Mutations in a minibinder directed at a nitroreductase

The binder covered a surface of a Terrabacteria group nitroreductase made up of a helix near the N-terminus, the loop after it and neighbouring strands. All structures and binding outcomes here were predicted by computer, and none was measured.

Target sequence: MKGVRSRRLLVWAMSRVHRALYRMSRGRAGSRMQGPVLLLTAVGRKTGRPRTTPLLYMYQGLNNGDGWAVIGSYGGDPRHPQWWLNLKADPNASVQIRSHKVTVRAREATGEERDRLWLGFVDMFPGYLQYERRTSRRFPIAVLEPKE

Starting binder, 64 residues in three helices: MSEENAKNLIRLVELLEKGADTGFSTEEIVEVMALLEALGQDEDPATRQAAAYIKGVFVSIQQQ

Here is the predicted structure of the unmutated complex.
């Protein structure tokens, strides 16, 4: 009864979702990513309008300062992702985690900090190693620090 | 699957199909993620698993 109806709805939905996701990816669909996700809203450098991107993140605890780290792998594309270029142009942004919004300022992680964060991202999603093999570009890592 | 989440799933399909055609606004990205969050809290494990799968692929595509 209800279980059968729910199953039929799920089958219907998944067929349409797979088709939609395939069209969005244009053959660039990579591995399924798992992990905590934030919504980054940055100023579009060309339009001046807000641009929102869902990103996997790592929380930076008290010992490393408050904030969230995000990585610009772009699936191993030789180009940097648009959200990274936007943050380079204007590091003021916001993040949303569940219903909670925080105003942030981005900075690039460098040196030992970047190397530690890279290892953390690889531990969270080993697929970044496959992405790294596709390009000579080092993936930038941004630290999003709360302003408030 | 709850009745609320049945409606959420239908709405999610509509948003994803629209976004595949014309791209997503900021408001649409926020809504997609909220719908996936709600579906991920359903009591039915198949619904939760579908939501997790869709979320993982969607995020992978969008952050590119």
């Amino acid at each position: 009864m209800k279980g059968v109806r729910s199953r039929r709805l799920l089958v219907w939905a998944m067929s349409r979702v797979h088709r939609a996701l395939y069209r969005m990816s244009r053959g660039r669909a990579g591995s399924r990513m798992q992990g905590p996700v934030l919504l980054l809203t940055a100023v579009g450098r060309k339009t001046g309008r807000p641009r929102t991107t869902p990103l996997l993140y790592m929380y930076q605890g008290l010992n490393n300062g408050d904030g969230w780290a995000v990585i610009g792998s772009y699936g191993g594309d030789p180009r940097h992702p648009q959200w990274w270029l936007n943050l380079k142009a204007d590091p003021n942004a916001s993040v949303q985690i569940r219903s909670h919004k925080v105003t942030v300022r981005a900075r690039e992680a460098t040196g030992e900090e970047r190397d530690r964060l890279w290892l953390g991202f690889v531990d969270m999603f080993p697929g970044y190693l496959q992405y790294e093999r596709r390009t000579s570009r080092r993936f930038p890592i941004a630290v999003l620090e709360p302003k408030e | 699957m709850s009745e609320e989440n049945a409606k959420n799933l239908i709405r999610l399909v509509e948003l994803l199909e629209k976004g595949a055609d014309t791209g997503f606004s900021t408001e649409e990205i926020v809504e997609v993620m909220a719908l996936l969050e709600a579906l991920g809290q359903d009591e039915d494990p198949a619904t939760r698993q579908a939501a997790a799968y869709i979320k993982g692929v969607f995020v992978s595509i969008q952050q590119q």

Below, the target's residues are marked as such, and all others are the binder's. Helix 1 lay along the target helix, where E17 and D21 formed salt bridges with target R16 and R23. Helix 2 met the strands around target L39 and T52, and helix 3 reached the loop around target M33. Each step was made on the running best and compared with it.

In step 1, the A50R and Q63R changes decreased predicted affinity. R50 leaned more fully on target M14, but R63 left target M33 and L55 and only grazed target Q96, R98 and S99. The binder moved, and helix 2 lost its hold on target T52 and L39.

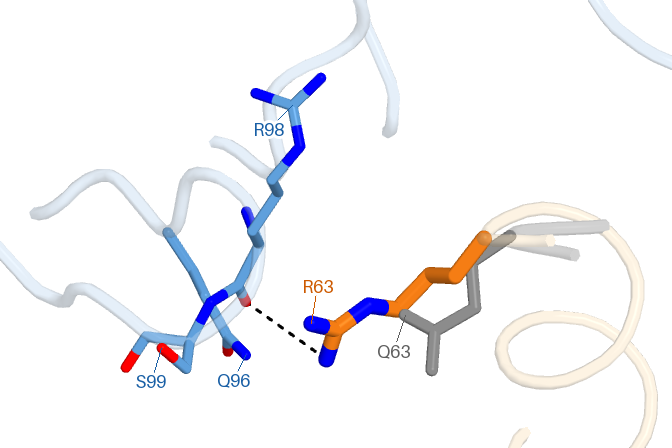
Q63R beside target Q96, R98 and S99, with the old binder overlaid on the new pose and the old side chain gray, the new orange and target residues blue. Only one of the repeated predictions is pictured each time, with dashes for its possible hydrogen bonds; the text goes by what most predictions agree on, which may be fewer bonds.

In step 2, modelled binding for the I10E, E17S, I29K and V59L variant was far weaker. It could not be placed reliably, so its contacts were unknown. Serine could not keep E17's salt bridge to target R16, and charges replaced the isoleucines touching target L9 and T52. Any of these might have contributed.

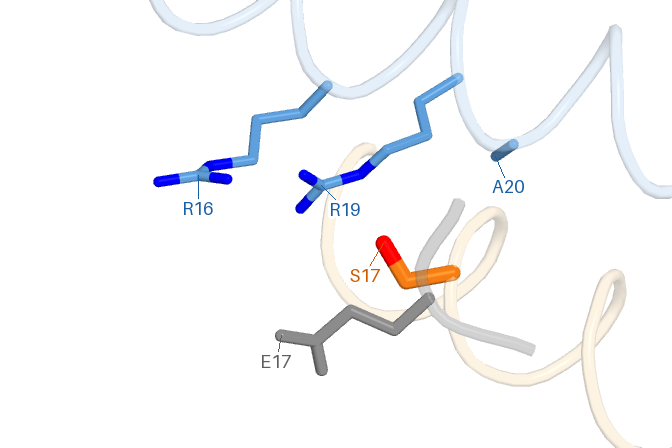
E17S with target R16, R19 and A20.

With A6W, V13A, L16A and A52S in step 3, the binder was expected to bind less strongly. W6 settled against target L9, A13 kept valine's partners, and S52 stayed marginal. A16 no longer reached target V17 or M24, and G56 lost its backbone hydrogen bond to target M33. Smaller side chains may have loosened helix 1, though no mutation was isolated.

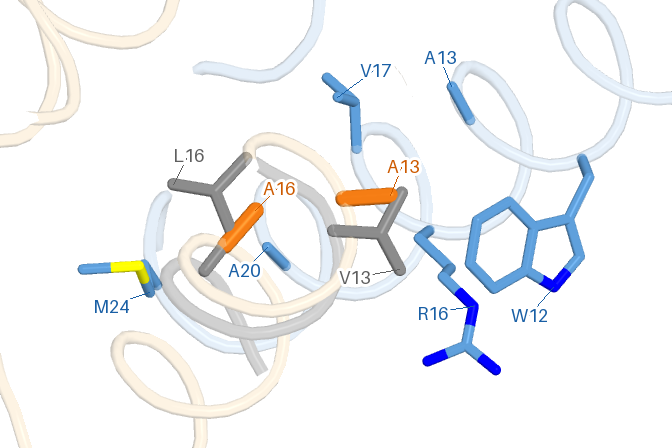
V13A and L16A with target W12, A13, R16, V17, A20 and M24.

In step 4, L16N with A20L appeared neutral in the prediction and was not kept. N16 retained target V17 but not M24, while L20 touched the same residues as alanine had. New contacts from L12 to target V17 and from A50 to target M14 may have offset losses that included D21's salt bridge.

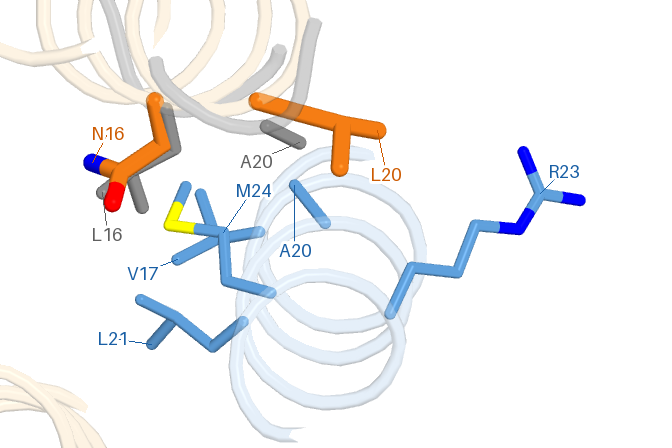
L16N and A20L with target V17, A20, L21, R23 and M24.

In step 5, the A46E and Q63F changes lowered computed affinity. E46 gained a salt bridge with target R7, and the ring of F63 moved to the hydrophobic target V37, L38 and L39. The binder was displaced, however, and helix 2 again lost target T52 and L39, which probably outweighed the gains.

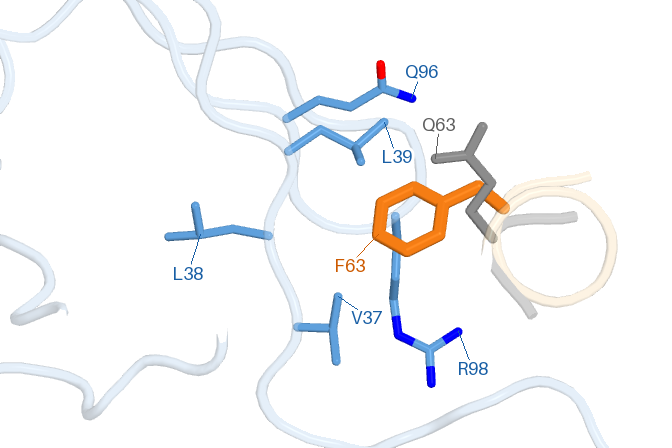
Q63F with target V37, L38, L39, Q96 and R98, the old binder overlaid on the new pose.

In step 6, predicted binding for the E3Y and I61L variant was about level with the running best, which stood. Y3 only brushed target M1. L61 covered target L21, M24 and S25 as isoleucine had, suggesting that either aliphatic shape suited this patch.

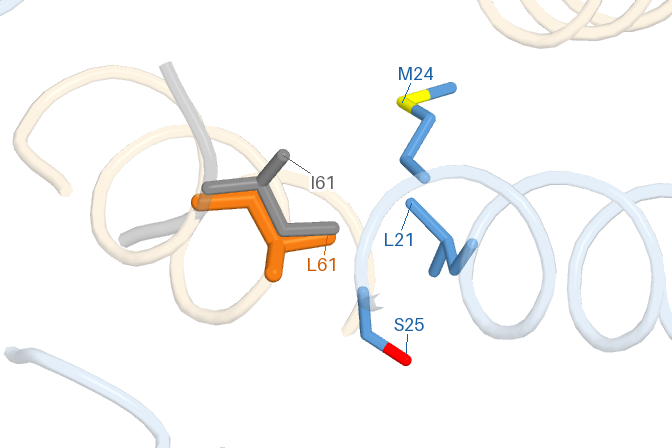
I61L with target L21, M24 and S25.

Given K55R and Q62M in step 7, the binder was expected to bind more strongly, and it became the running best. R55 stayed against target V37 and added a hydrogen bond to the backbone of target G35, plausibly through arginine's longer reach. M62 offered target P54 a less polar neighbour, and Q64 gained a backbone hydrogen bond with target Q82.

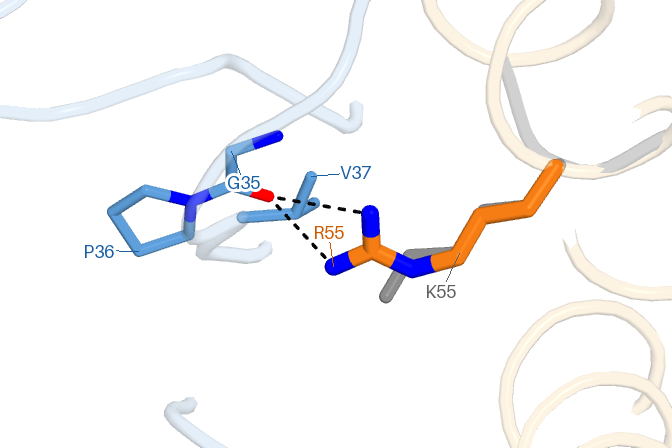
K55R with target G35, P36 and V37.

In step 8, R55F with F58I greatly hurt modelled binding. Phenylalanine could not supply the hydrogen bond to target G35 and moved to target T52, T53 and P54, while I58 rested on target L21. The binder shifted and T26 and I29 lost target T52, perhaps because the ring competed for that strand.

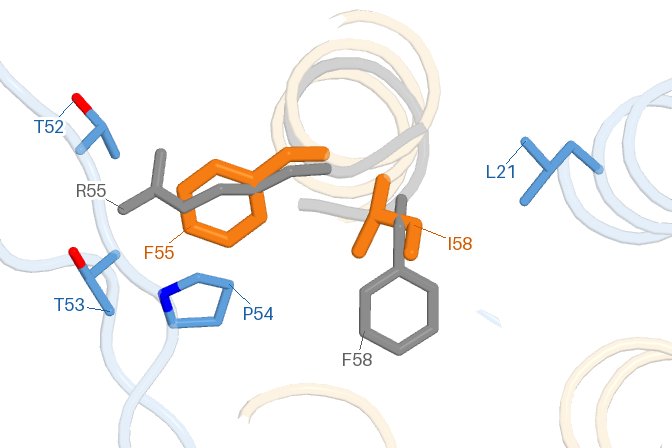
R55F and F58I with target L21, T52, T53 and P54, the old binder overlaid on the new pose.

In step 9, the V30I and Y53F changes reduced predicted affinity. F53 still touched target M14 and H18, but lost the hydroxyl's hydrogen bond to the histidine and the contact with target R32. I30 moved from target L39 to target L56 as the binder repositioned, and T26 and I29 again left target T52.

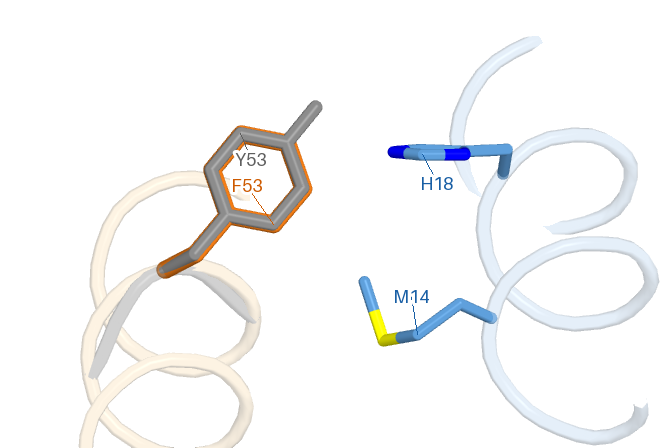
Y53F with target M14 and H18, the old binder overlaid on the new pose.

In step 10, computed binding for the T26N and Y53R variant was stronger, and both mutations were carried forward. The amide of N26 hydrogen-bonded to the backbone of target P50 and T52 and lay along target R51, while I29 gained target P54. R53 gave up target M14 and H18 and sat near the like-charged target R32. The firmer strand contact was therefore the likelier cause, and the bond to target H18 appeared dispensable.

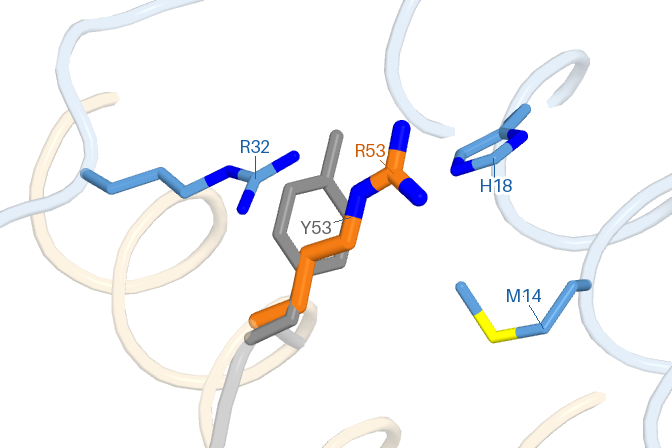
Y53R with target M14, H18 and R32.

With N26S and Q63F in step 11, the binder was predicted to bind far less strongly. The shorter S26 made no lasting contact, and F63 again went to target V37, L38 and L39. As the binder moved, I29 and V30 also lost their partners on the strands.

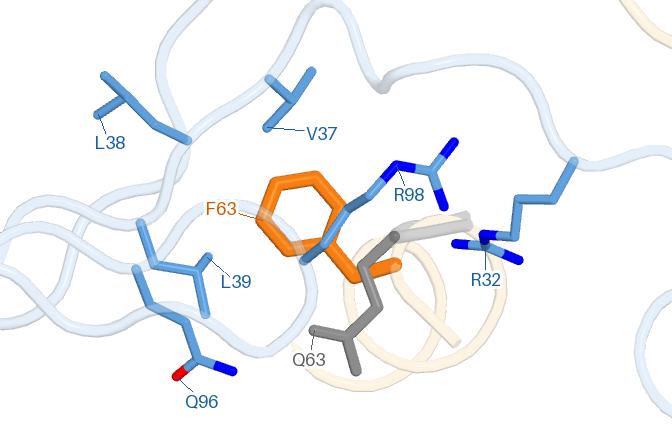
Q63F with target R32, V37, L38, L39, Q96 and R98, the old binder overlaid on the new pose.

In step 12, M1E with D44S left modelled binding about unchanged and was not adopted. Both positions lost touch with target L10, which suggested that these peripheral contacts contributed little.

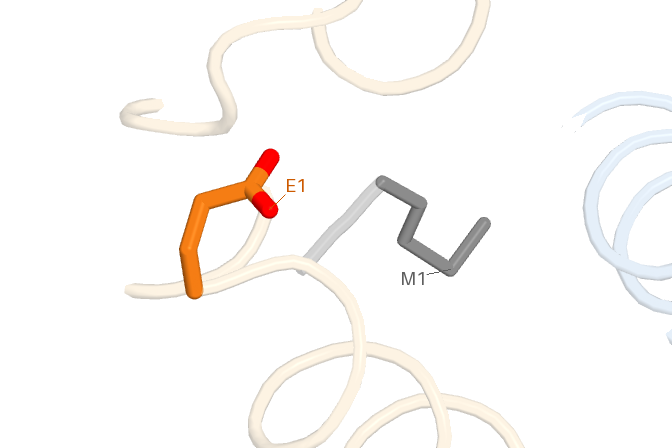
M1E, the old binder overlaid on the new pose, with no target residue near enough to draw.

In step 13, the V13F and S60T changes sharply decreased predicted affinity. F13 kept target W12 and R16 but lost target A13, suggesting that the ring was too bulky to sit between the helices. T60 hydrogen-bonded to the backbone of target S31 and M33, while G56 lost its own bond to target M33.

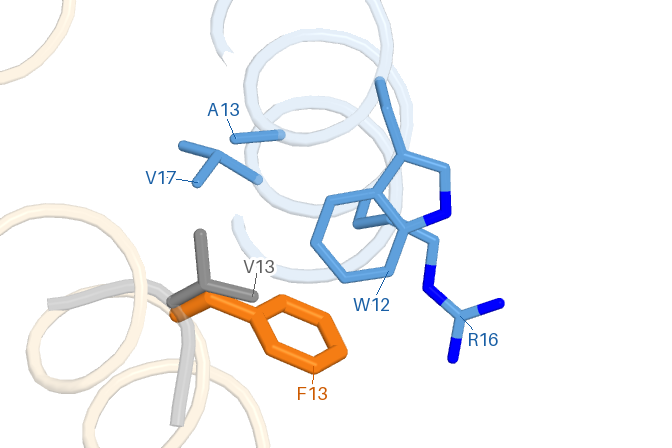
V13F with target W12, A13, R16 and V17.

In step 14, computed binding for the M1A and M62Q variant was weaker. A1 lost target L10, and Q62 still touched target P54. Because losing the position 1 contact had been tolerated in step 12, the more polar residue against the proline was the likelier cause.

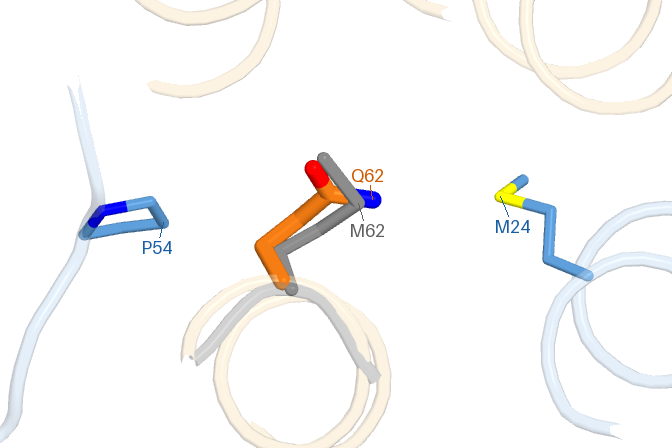
M62Q with target M24 and P54.

Carrying E17R and I29A in step 15, the binder was expected to bind far less strongly. The charge reversal removed the salt bridge with target R16, leaving R17 to skim target A20 and R23. Alanine at 29 was too short to reach target T52 or P54. The two losses could not be weighed separately.

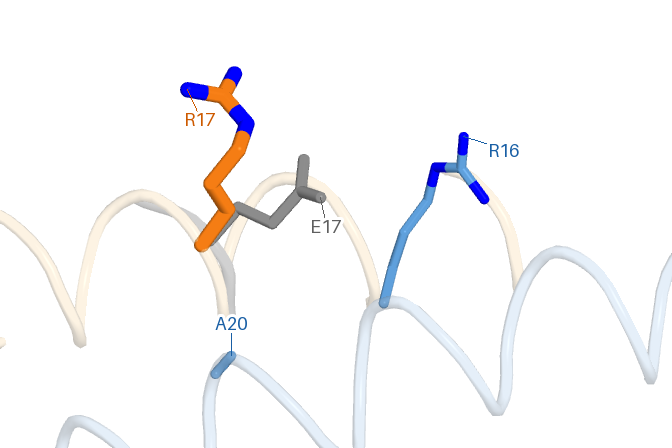
E17R with target R16 and A20.

In step 16, N26Q with Q63I severely hurt predicted binding. The longer Q26 left target P50 and T52 for the backbone of target L56 and I71, and I63 moved to target L39, Q96 and R98. New hydrogen bonds from E27 to target S73 and G75 apparently did not compensate for the displacement of helix 2.

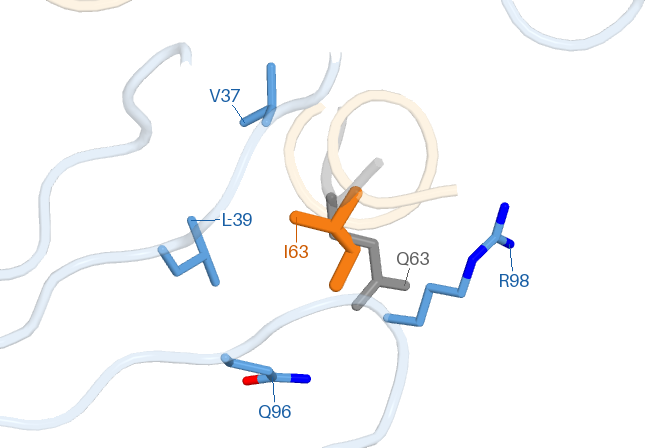
Q63I with target V37, L39, Q96 and R98, the old binder overlaid on the new pose.

In step 17, the L16A, A34S, Q49K and G56A changes increased predicted affinity, and all were retained. A16 still touched target V17, now joined by L12, so L16A need not have caused the decline in step 3. S34 and K49 made no persistent contact. A56 traded a backbone hydrogen bond with target M33 for contact with target R32. Alanine may also have steadied helix 3, but the contacts did not clearly explain the gain.

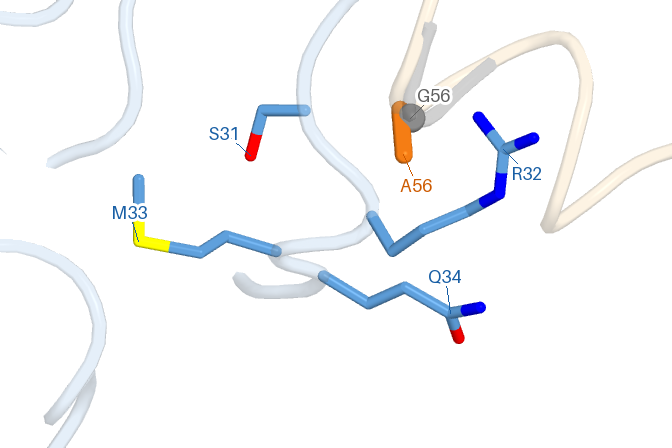
G56A with target S31, R32, M33 and Q34.

In step 18, modelled binding for the A6P and Q41K variant was weaker. P6 pressed against target L9, but proline can distort a helix, and K41 placed a positive charge near target R98. Either could have been responsible.

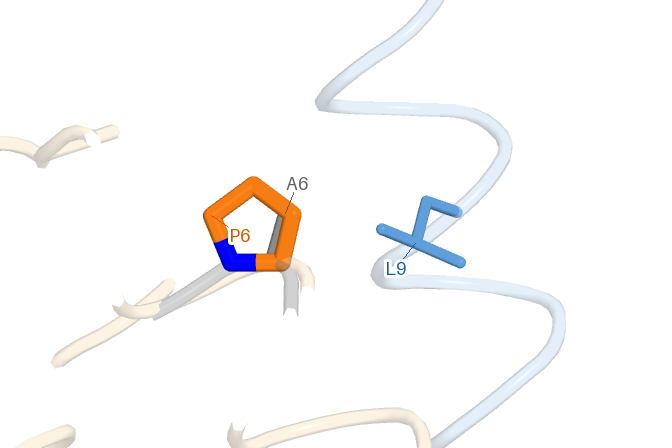
A6P with target L9.

The best design overall came from step 17 and carried L16A, T26N, A34S, Q49K, Y53R, K55R, G56A and Q62M. It was predicted to bind far better than the start, with a confidently modelled interface.

Final binder: MSEENAKNLIRLVELAEKGADTGFSNEEIVEVMSLLEALGQDEDPATRKAAARIRAVFVSIMQQ

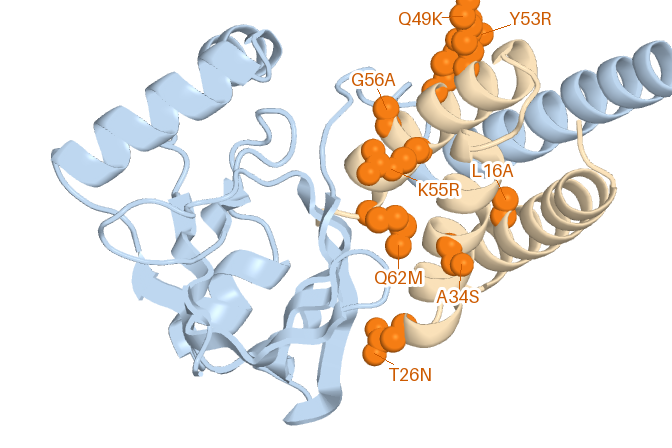
The final complex, with the target pale blue, the binder pale orange and side chains that differ from the start as orange spheres.

Although the mutations were always tested in combination, the predictions favored a firm hold on the target strands. This meant asparagine at 26 for the backbone of target P50 and T52, isoleucine at 29 against target T52 and P54, and V30 and M33 over target L39. Along the target helix they favored a compact valine at 13 and an acidic residue at 17 facing target R16. In helix 3 they favored arginine at 55 to reach target G35, alanine at 56, isoleucine or leucine at 61, and methionine at 62 against target P54.

The predictions disfavored variants with aromatic rings at 13 or 55, serine or glutamine at 26, a shortened or charged residue at 29, or any tested replacement of Q63. Every variant that shifted the binder on the target pulled I29 away from target T52 and had weaker predicted binding, whatever new contacts it made.